# A nanobody against CsgE, substitution by substitution

The starting design is a 126-residue nanobody set against a largely helical face of CsgE, a curli assembly and transport component from Alteromonadales. All structures and binding outcomes here are computed predictions, and none comes from an experiment.

Target sequence: MAQEIPISGLIIDSTISRQGHDFANQLSRFWQDIPNTFGKNVVVKEIILPQAGTQVDVIFDKKIIYRTNFGRRLLPLDEKVNQAVVRLVNAVAQTYAEEENPDLAGDEW

Starting design: QVQLQESGGGLVQAGGSLRLSCAASGNISNSKFNGWYRQAPGKERELVASIFRSGITIYADSVKGRFTISRDNAKNTVYLQMNSLKPEDTAVYYCAALTPDYDSDSGPPPGVRFYWGQGTQVTVSS

Structure prediction before any mutation:
């Protein structure tokens, strides 16, 4: 296990569709430019709903932190990626707060 | 260890502008992440804007087009330019940094710390 890995986590693409892969790839490139020092991984998971289309979940630390759907009235891909990055940065910040000061992270401070 | 100190908050009329500054005691040019968060009364703290080591910036939807984050490494300071302010922007604003622990050997432990400032009040009157 490389010592560099515990500082930065990975984005794991578990999607199937082209739309899912495009989202995960853009998120991964964005995330590679954005340092992640917690070592926890991000999972991009796709749920295909036969009558409703594709749902994509971004999972960090076993929690769904962002969810979007691909359909005809969707935000541009780059806006979805921006929203996901905002959620990931928030989740990363909260994880650090919980590890360094659990009492504060437990309340709505 | 990095200490962050916000300044530039205050009372401003709707439509006005403010510039927040976050002076750091440590070298922020090595920060993985610098950000501004805010917390309104009765609400959770939320990310407003972030700037990464690469220079990439990210904004919350509620502030896009009105707020600009920037970093001046020579002055060791992060800025948030807030334009077209609304009463909904009223909050305590906190700067934050995710900075590597500077043990530079080849096998560092998890070597990054997340630092918070003390906050500065921004109040936007109608």
């Amino acid at each position: 296990m490389a010592q560099e890995i515990p500082i930065s986590g990975l984005i794991i693409d578990s999607t199937i569709s082209r739309q899912g892969h495009d989202f995960a790839n853009q998120l991964s490139r964005f995330w590679q430019d954005i340092p992640n020092t917690f070592g926890k991984n991000v999972v991009v998971k796709e749920i295909i709903l036969p009558q409703a289309g594709t749902q994509v979940d971004v999972i960090f630390d076993k929690k769904i932190i962002y969810r979007t759907n691909f359909g005809r009235r969707l935000l541009p891909l780059d806006e979805k990626v921006n929203q996901a990055v905002v959620r990931l940065v928030n989740a990363v910040a909260q994880t650090y707060a919980e590890e360094e000061n659990p009492d504060l992270a437990g309340d709505e401070w | 260890q990095v200490q962050l100190q916000e300044s530039g908050g205050g009372l401003v009329q709707a439509g006005g502008s403010l510039r927040l500054s976050c002076a750091a005691s440590g070298n922020i040019s090595n920060s993985k992440f610098n950000g501004w968060y805010r917390q309104a009364p009765g609400k959770e703290r939320e990310l407003v804007a972030s700037i990464f080591r690469s220079g990439i910036t990210i904004y919350a939807d509620s502030v896009k087009g009105r707020f600009t984050i920037s970093r001046d490494n020579a002055k060791n300071t992060v800025y948030l330019q807030m334009n077209s302010l609304k009463p909904e922007d009223t909050a305590v604003y906190y700067c934050a940094a995710l900075t590597p622990d500077y043990d530079s050997d080849s096998g560092p432990p998890p070597g990054v710390r997340f630092y918070w400032g003390q906050g500065t009040q921004v109040t936007v009157s109608s």

Numbering runs sequentially along each chain, with no antibody scheme. In CDR1, binder Lys32 rests on target Pro35 and Phe33 on target Val89. In CDR2, Phe52 meets target Ile34, while Ile56 and Ile58 share target Phe30. In CDR3, Leu98 and Phe114 lie against target Tyr96. Framework residues Tyr37, Leu47, Asp61 and Lys64 line the target helix from Glu79 to Ala93.

Each step alters the incumbent, the best design so far, and every substitution is in the binder.

## The CDRs on the hydrophobic face

Step 1. Is the variant with K32A, F52L, Y59F and L98E predicted to bind more strongly?

Result: No, it is predicted to bind more weakly. The original residues contact target Pro35, Ile34, Asn82 and Tyr96, respectively, but the variant cannot be placed reliably. Shrinking two packing side chains and putting a charge beside an aromatic ring may both contribute.

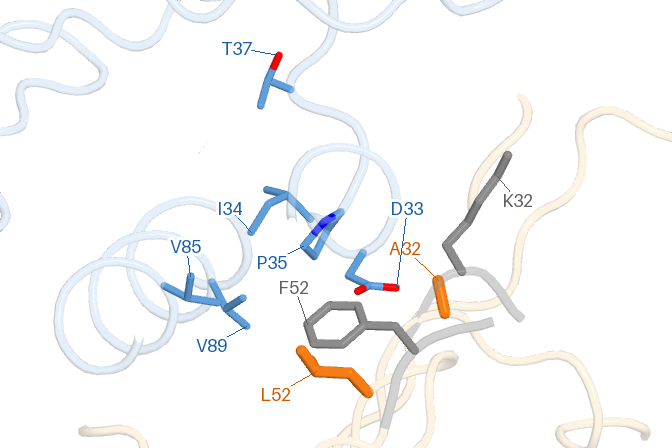
F52L and K32A near target Ile34 and Pro35, with old side chains gray, new ones orange and target residues blue. These views use one predicted model apiece and draw its polar contacts as dashes; a bond that most other predictions lack is treated as absent in the text.

Step 2. What is the expected binding outcome of S54T with L98Y?

Result: Probably diminished binding. Binder Ser54 has no stable partner, while Leu98 lies against target Tyr96. Tyrosine might crowd that spot, but the variant's position is too uncertain to tell.

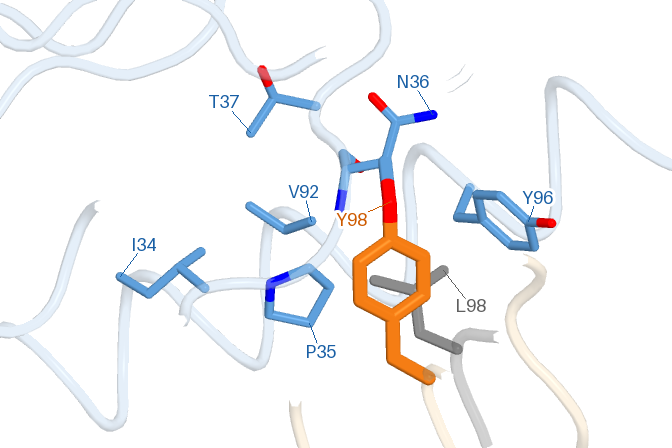
L98Y near target Ile34, Pro35 and Tyr96.

Step 3. For F33L with R113S, in which direction, if any, does predicted binding change?

Result: Upward, with a large predicted improvement, and this variant becomes the incumbent. Binder Leu33 keeps phenylalanine's contact with target Val89. Position 113 trades a faint contact with target Glu100 for one with Tyr96. Leucine may fit more comfortably than a rigid ring, though these contacts hardly explain the size of the gain, and neither substitution is tested alone.

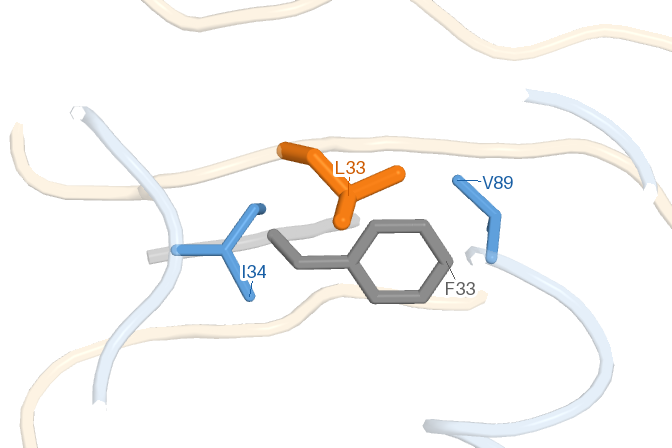
F33L beside target Ile34 and Val89.

Step 4. Is the I58Y variant predicted to bind more strongly?

Result: No, it appears far weaker in the prediction. Binder Ile58 nestles among target Phe30, Asn82, Val85 and Val86, whereas tyrosine yields no dependable arrangement. Its long aromatic side chain probably overfills this mostly nonpolar site.

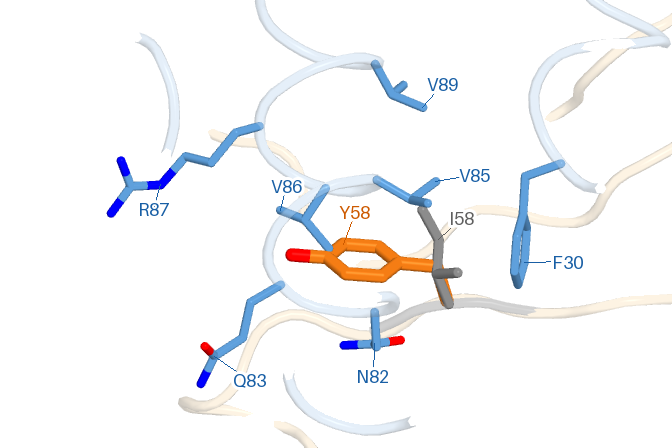
I58Y laid onto the incumbent's pose, near target Phe30, Val85 and Val86.

Step 5. What is the expected outcome of F52Y, S54R, I58Q and L98F together?

Result: Probably much diminished binding. In the incumbent, Phe52 covers target Phe30, Ile34 and Val85, Ser54 grazes target Asp33, and Leu98 bridges target Ile34 and Tyr96. The variant has no trustworthy placement. Polar groups at binder positions 52 and 58 may be costly to bury, but the four effects cannot be separated.

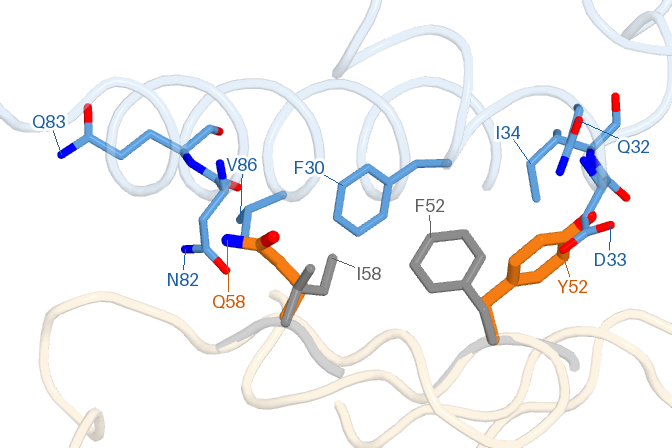
I58Q and F52Y laid onto the incumbent's pose, near target Phe30, Ile34 and Val86.

Step 6. For I58F, which way, if any, does predicted binding move?

Result: Downward, with a steep predicted decline. Isoleucine's packing around target Phe30 and Val85 again gives way to an uncertain complex. Phenylalanine lacks tyrosine's hydroxyl, so the ring itself is the likely problem in both variants.

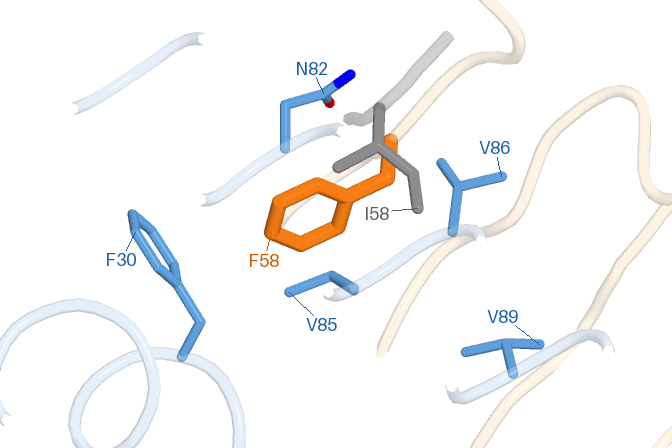
I58F among target Phe30, Asn82, Val85 and Val86.

Step 7. Is the variant with L33R and L98I predicted to bind more strongly?

Result: No, its computed binding is far weaker. Binder Leu33 meets target Val89, and Leu98 meets target Ile34 and Tyr96; their replacements cannot be located with confidence. Arginine brings charge to a nonpolar patch and isoleucine branches closer to the backbone, either of which could spoil the fit.

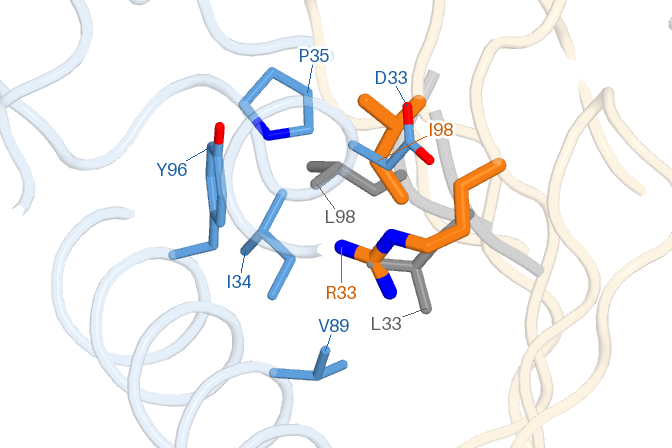
L98I and L33R near target Ile34, Val89 and Tyr96.

## The CDR3 loop and the interface rim

Step 8. What is the expected outcome of K32L, P108Y, P109I and S113Y?

Result: Probably diminished binding. Binder Leu32 settles on target Ile34 and Pro35, where lysine only skims Asp33 and Pro35. Binder positions 108 and 109 still lack steady contacts, and 113 loses its light touch on target Tyr96. Removing two prolines may loosen CDR3 enough to outweigh the new packing.

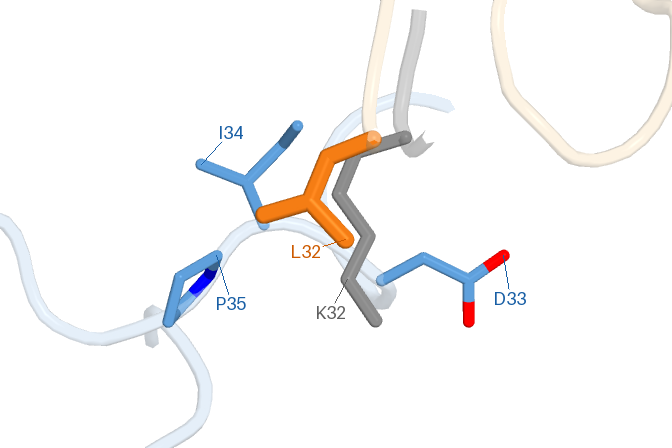
K32L beside target Asp33, Ile34 and Pro35.

Step 9. For I56N, P108L, P110F and S113V, what is the direction of any predicted change?

Result: Downward, as modelled binding deteriorates sharply. Binder Asn56 still meets target Phe30, Val113 sits more firmly on target Tyr96, and Phe52 and Ser54 engage target Asp33. Position 108 remains unengaged, and 110 loses a faint contact with target Pro35. The contacts do not explain the drop; lost loop rigidity or polarity at 56 might.

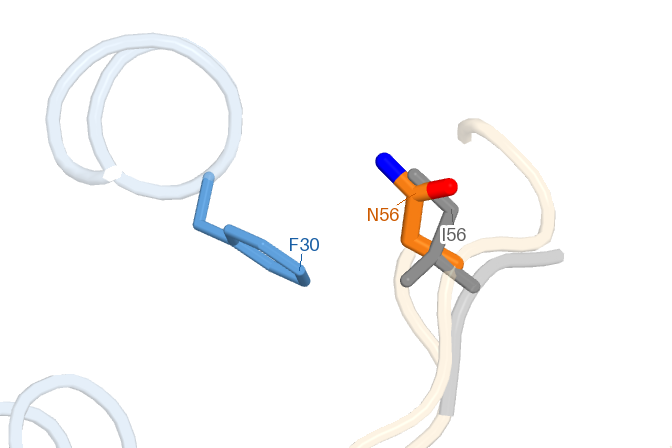
I56N against target Phe30.

Step 10. Is the variant with K32L, P108Y, P110S and S113Y predicted to bind more strongly?

Result: No, weaker binding is predicted. Binder Leu32 again covers target Ile34 and Pro35, and Phe52 gains target Trp31. Neither new tyrosine finds a stable partner, and Ser110 brushes target Phe38 instead of Pro35. Binder Ile58, Leu98 and Val112 lose target Asn82, Ile34 and Pro35, respectively, suggesting that local gains cost packing elsewhere.

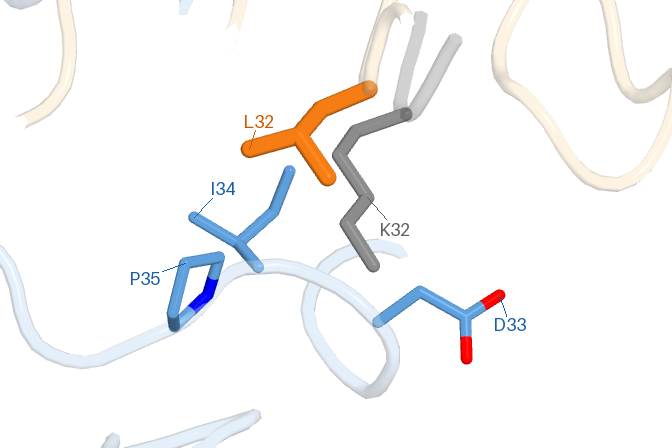
K32L near target Asp33, Ile34 and Pro35.

Step 11. What is the expected outcome of N30S, I58A, L98F and T99S?

Result: Probably diminished binding. The nanobody shifts, with its Phe98 spreading over target Pro35, Val92, Ala93 and Tyr96. Binder Ala58 loses target Phe30 and only grazes Asn82, Val85 and Val86. Binder positions 30 and 99 have no steady contact before or after. The larger ring may drive the shift, but no substitution is isolated.

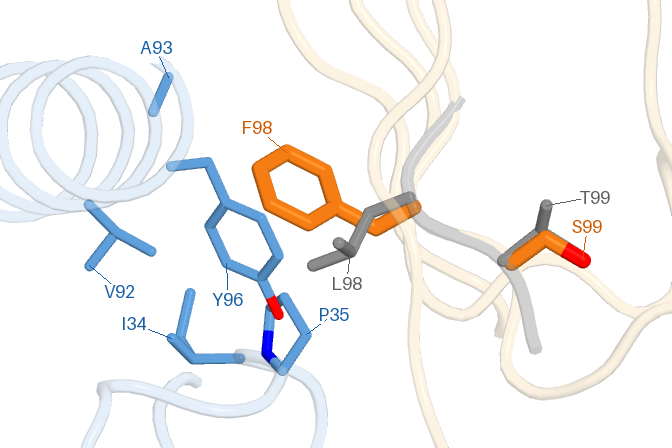
L98F and T99S, with target Pro35, Val92, Ala93 and Tyr96.

Step 12. For P108Y alone, which way, if any, does predicted binding move?

Result: Downward, and the predicted loss is large. Binder Pro108 has no lasting target contact, yet its replacement leaves the complex unresolved. Proline restricts the backbone and may hold CDR3 in shape. Steps 8 and 10 include this substitution with milder losses, so its cost seems to depend on context.

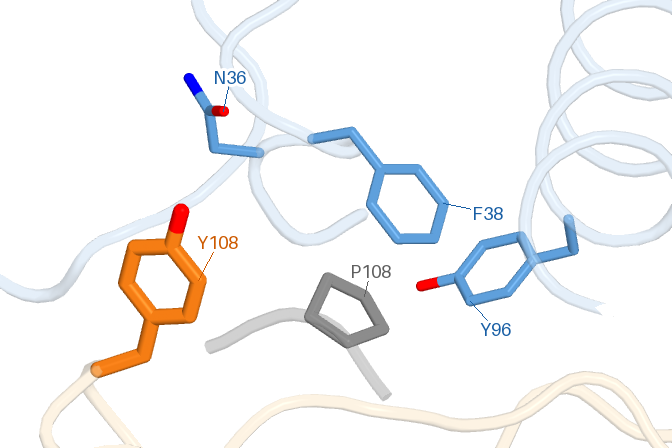
P108Y laid onto the incumbent's pose, with target Asn36, Phe38 and Tyr96.

## Around target Phe30 and Pro35

Step 13. Is the I56R variant predicted to bind more strongly?

Result: Yes, stronger binding is predicted, and I56R joins F33L and R113S in the incumbent. Binder Arg56 keeps target Phe30 and adds packing against target Arg29, despite their like charges. Binder Phe52 gains target Trp31, while Leu47 loses its backbone hydrogen bond to target Asn90. Arginine's long stem plausibly supplies packing while its tip stays solvated.

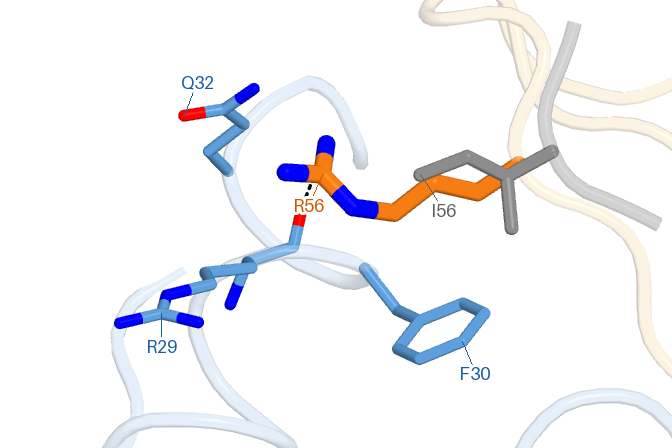
I56R beside target Arg29, Phe30 and Gln32.

Step 14. What is the expected outcome of I58A, Y102R, V112N and F114Y?

Result: Probably improved binding, and all four substitutions enter the incumbent. Binder Ala58 retains only target Val85. Asn112 keeps target Pro35, Tyr114 keeps target Ala93 and Tyr96, and position 102 still has no steady partner.

Elsewhere, binder Lys32 and Phe52 gain packing on target Pro35 and Val89, respectively, and Leu47 recovers its hydrogen bond. The framework releases the target's terminal Trp109. A small residue at 58 may let its neighbours settle, but I58A also appears in the losing step 11, so the credit belongs to the combination.

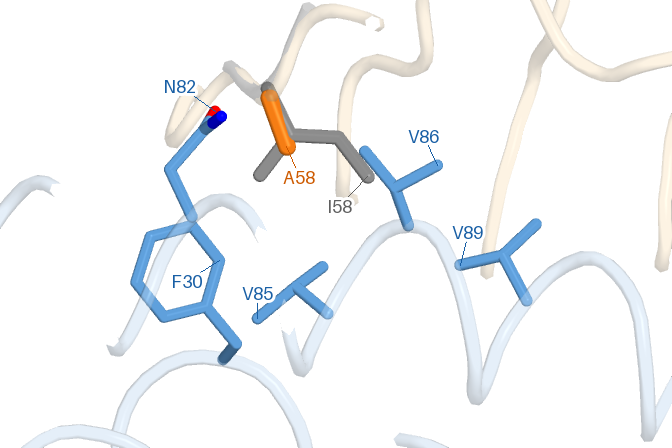
I58A near target Phe30, Val85 and Val86.

Step 15. For R56W, what is the direction of any predicted change?

Result: Downward, with computed binding far poorer. Binder Arg56 lies along target Arg29 and Phe30 and now hydrogen-bonds to the Arg29 backbone. Tryptophan keeps only the Phe30 contact, and binder Phe52 loses target Trp31. Flexible reach and a well-placed hydrogen-bond donor seem to matter more here than aromatic surface.

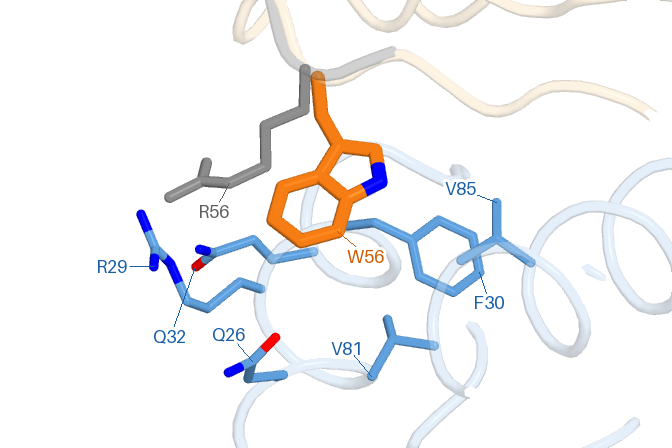
R56W near target Arg29 and Phe30.

Step 16. Is the variant with A58L and N112D predicted to bind more strongly?

Result: No, it is predicted to bind far more weakly. Binder Leu58 adds target Asn82 and Val86 to Val85, but Phe52 loses target Val89. Position 112 moves from target Pro35 to Tyr96, and the framework again meets target Trp109. This partly reverses the rearrangement of step 14, perhaps through the added bulk, the new charge or both.

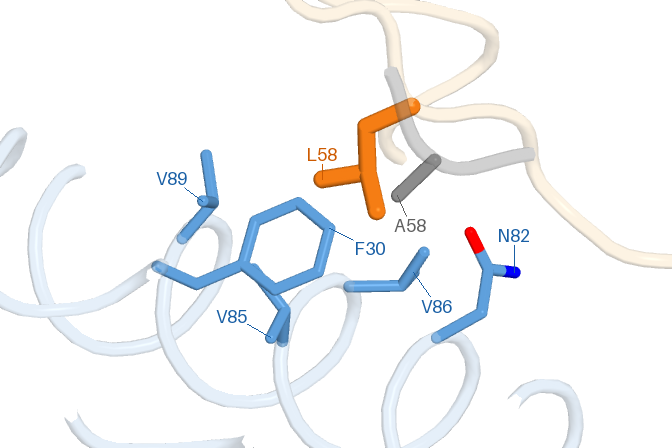
A58L among target Asn82, Val85 and Val86.

## The whole interface

The best design comes from step 14 and is predicted to bind far better than the start. It carries F33L, I56R, I58A, Y102R, V112N, R113S and F114Y.

Final design: QVQLQESGGGLVQAGGSLRLSCAASGNISNSKLNGWYRQAPGKERELVASIFRSGRTAYADSVKGRFTISRDNAKNTVYLQMNSLKPEDTAVYYCAALTPDRDSDSGPPPGNSYYWGQGTQVTVSS

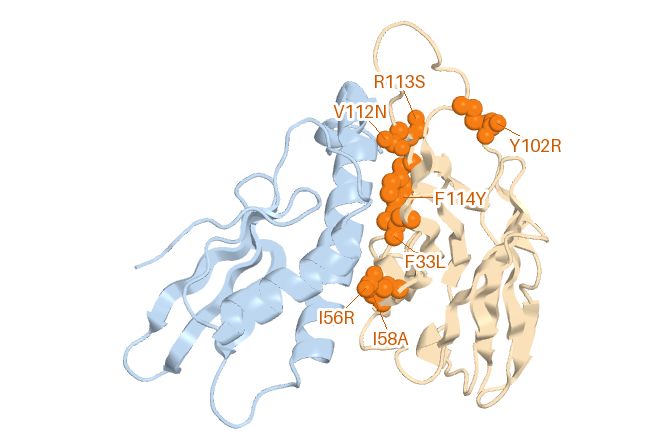
The final complex, with the target pale blue, the binder pale orange and side chains that differ from the start as orange spheres.

The predictions favor a hydrophobic centre, with binder Phe52 spanning target Phe30, Trp31, Ile34, Val85 and Val89. Leucines at 33 and 47 cover target Val89, Leu98 and an aromatic residue at 114 meet target Tyr96, and Tyr37 rests on target Ala93. Around this centre, binder Lys32 and Asn112 contact target Pro35, while Asp61 and the backbones of Tyr59 and Leu47 hydrogen-bond to target Gln83, Asn82 and Asn90, respectively.

They also favor arginine at binder position 56, reaching the target Arg29 backbone, and an aliphatic residue at 58: isoleucine or, alongside the CDR3 substitutions of step 14, alanine. The clearest things to avoid are aromatic rings at 58, tryptophan at 56 and tyrosine in place of Pro108. Keeping Leu98 and the other CDR3 prolines also looks prudent, although that evidence comes only from combined substitutions.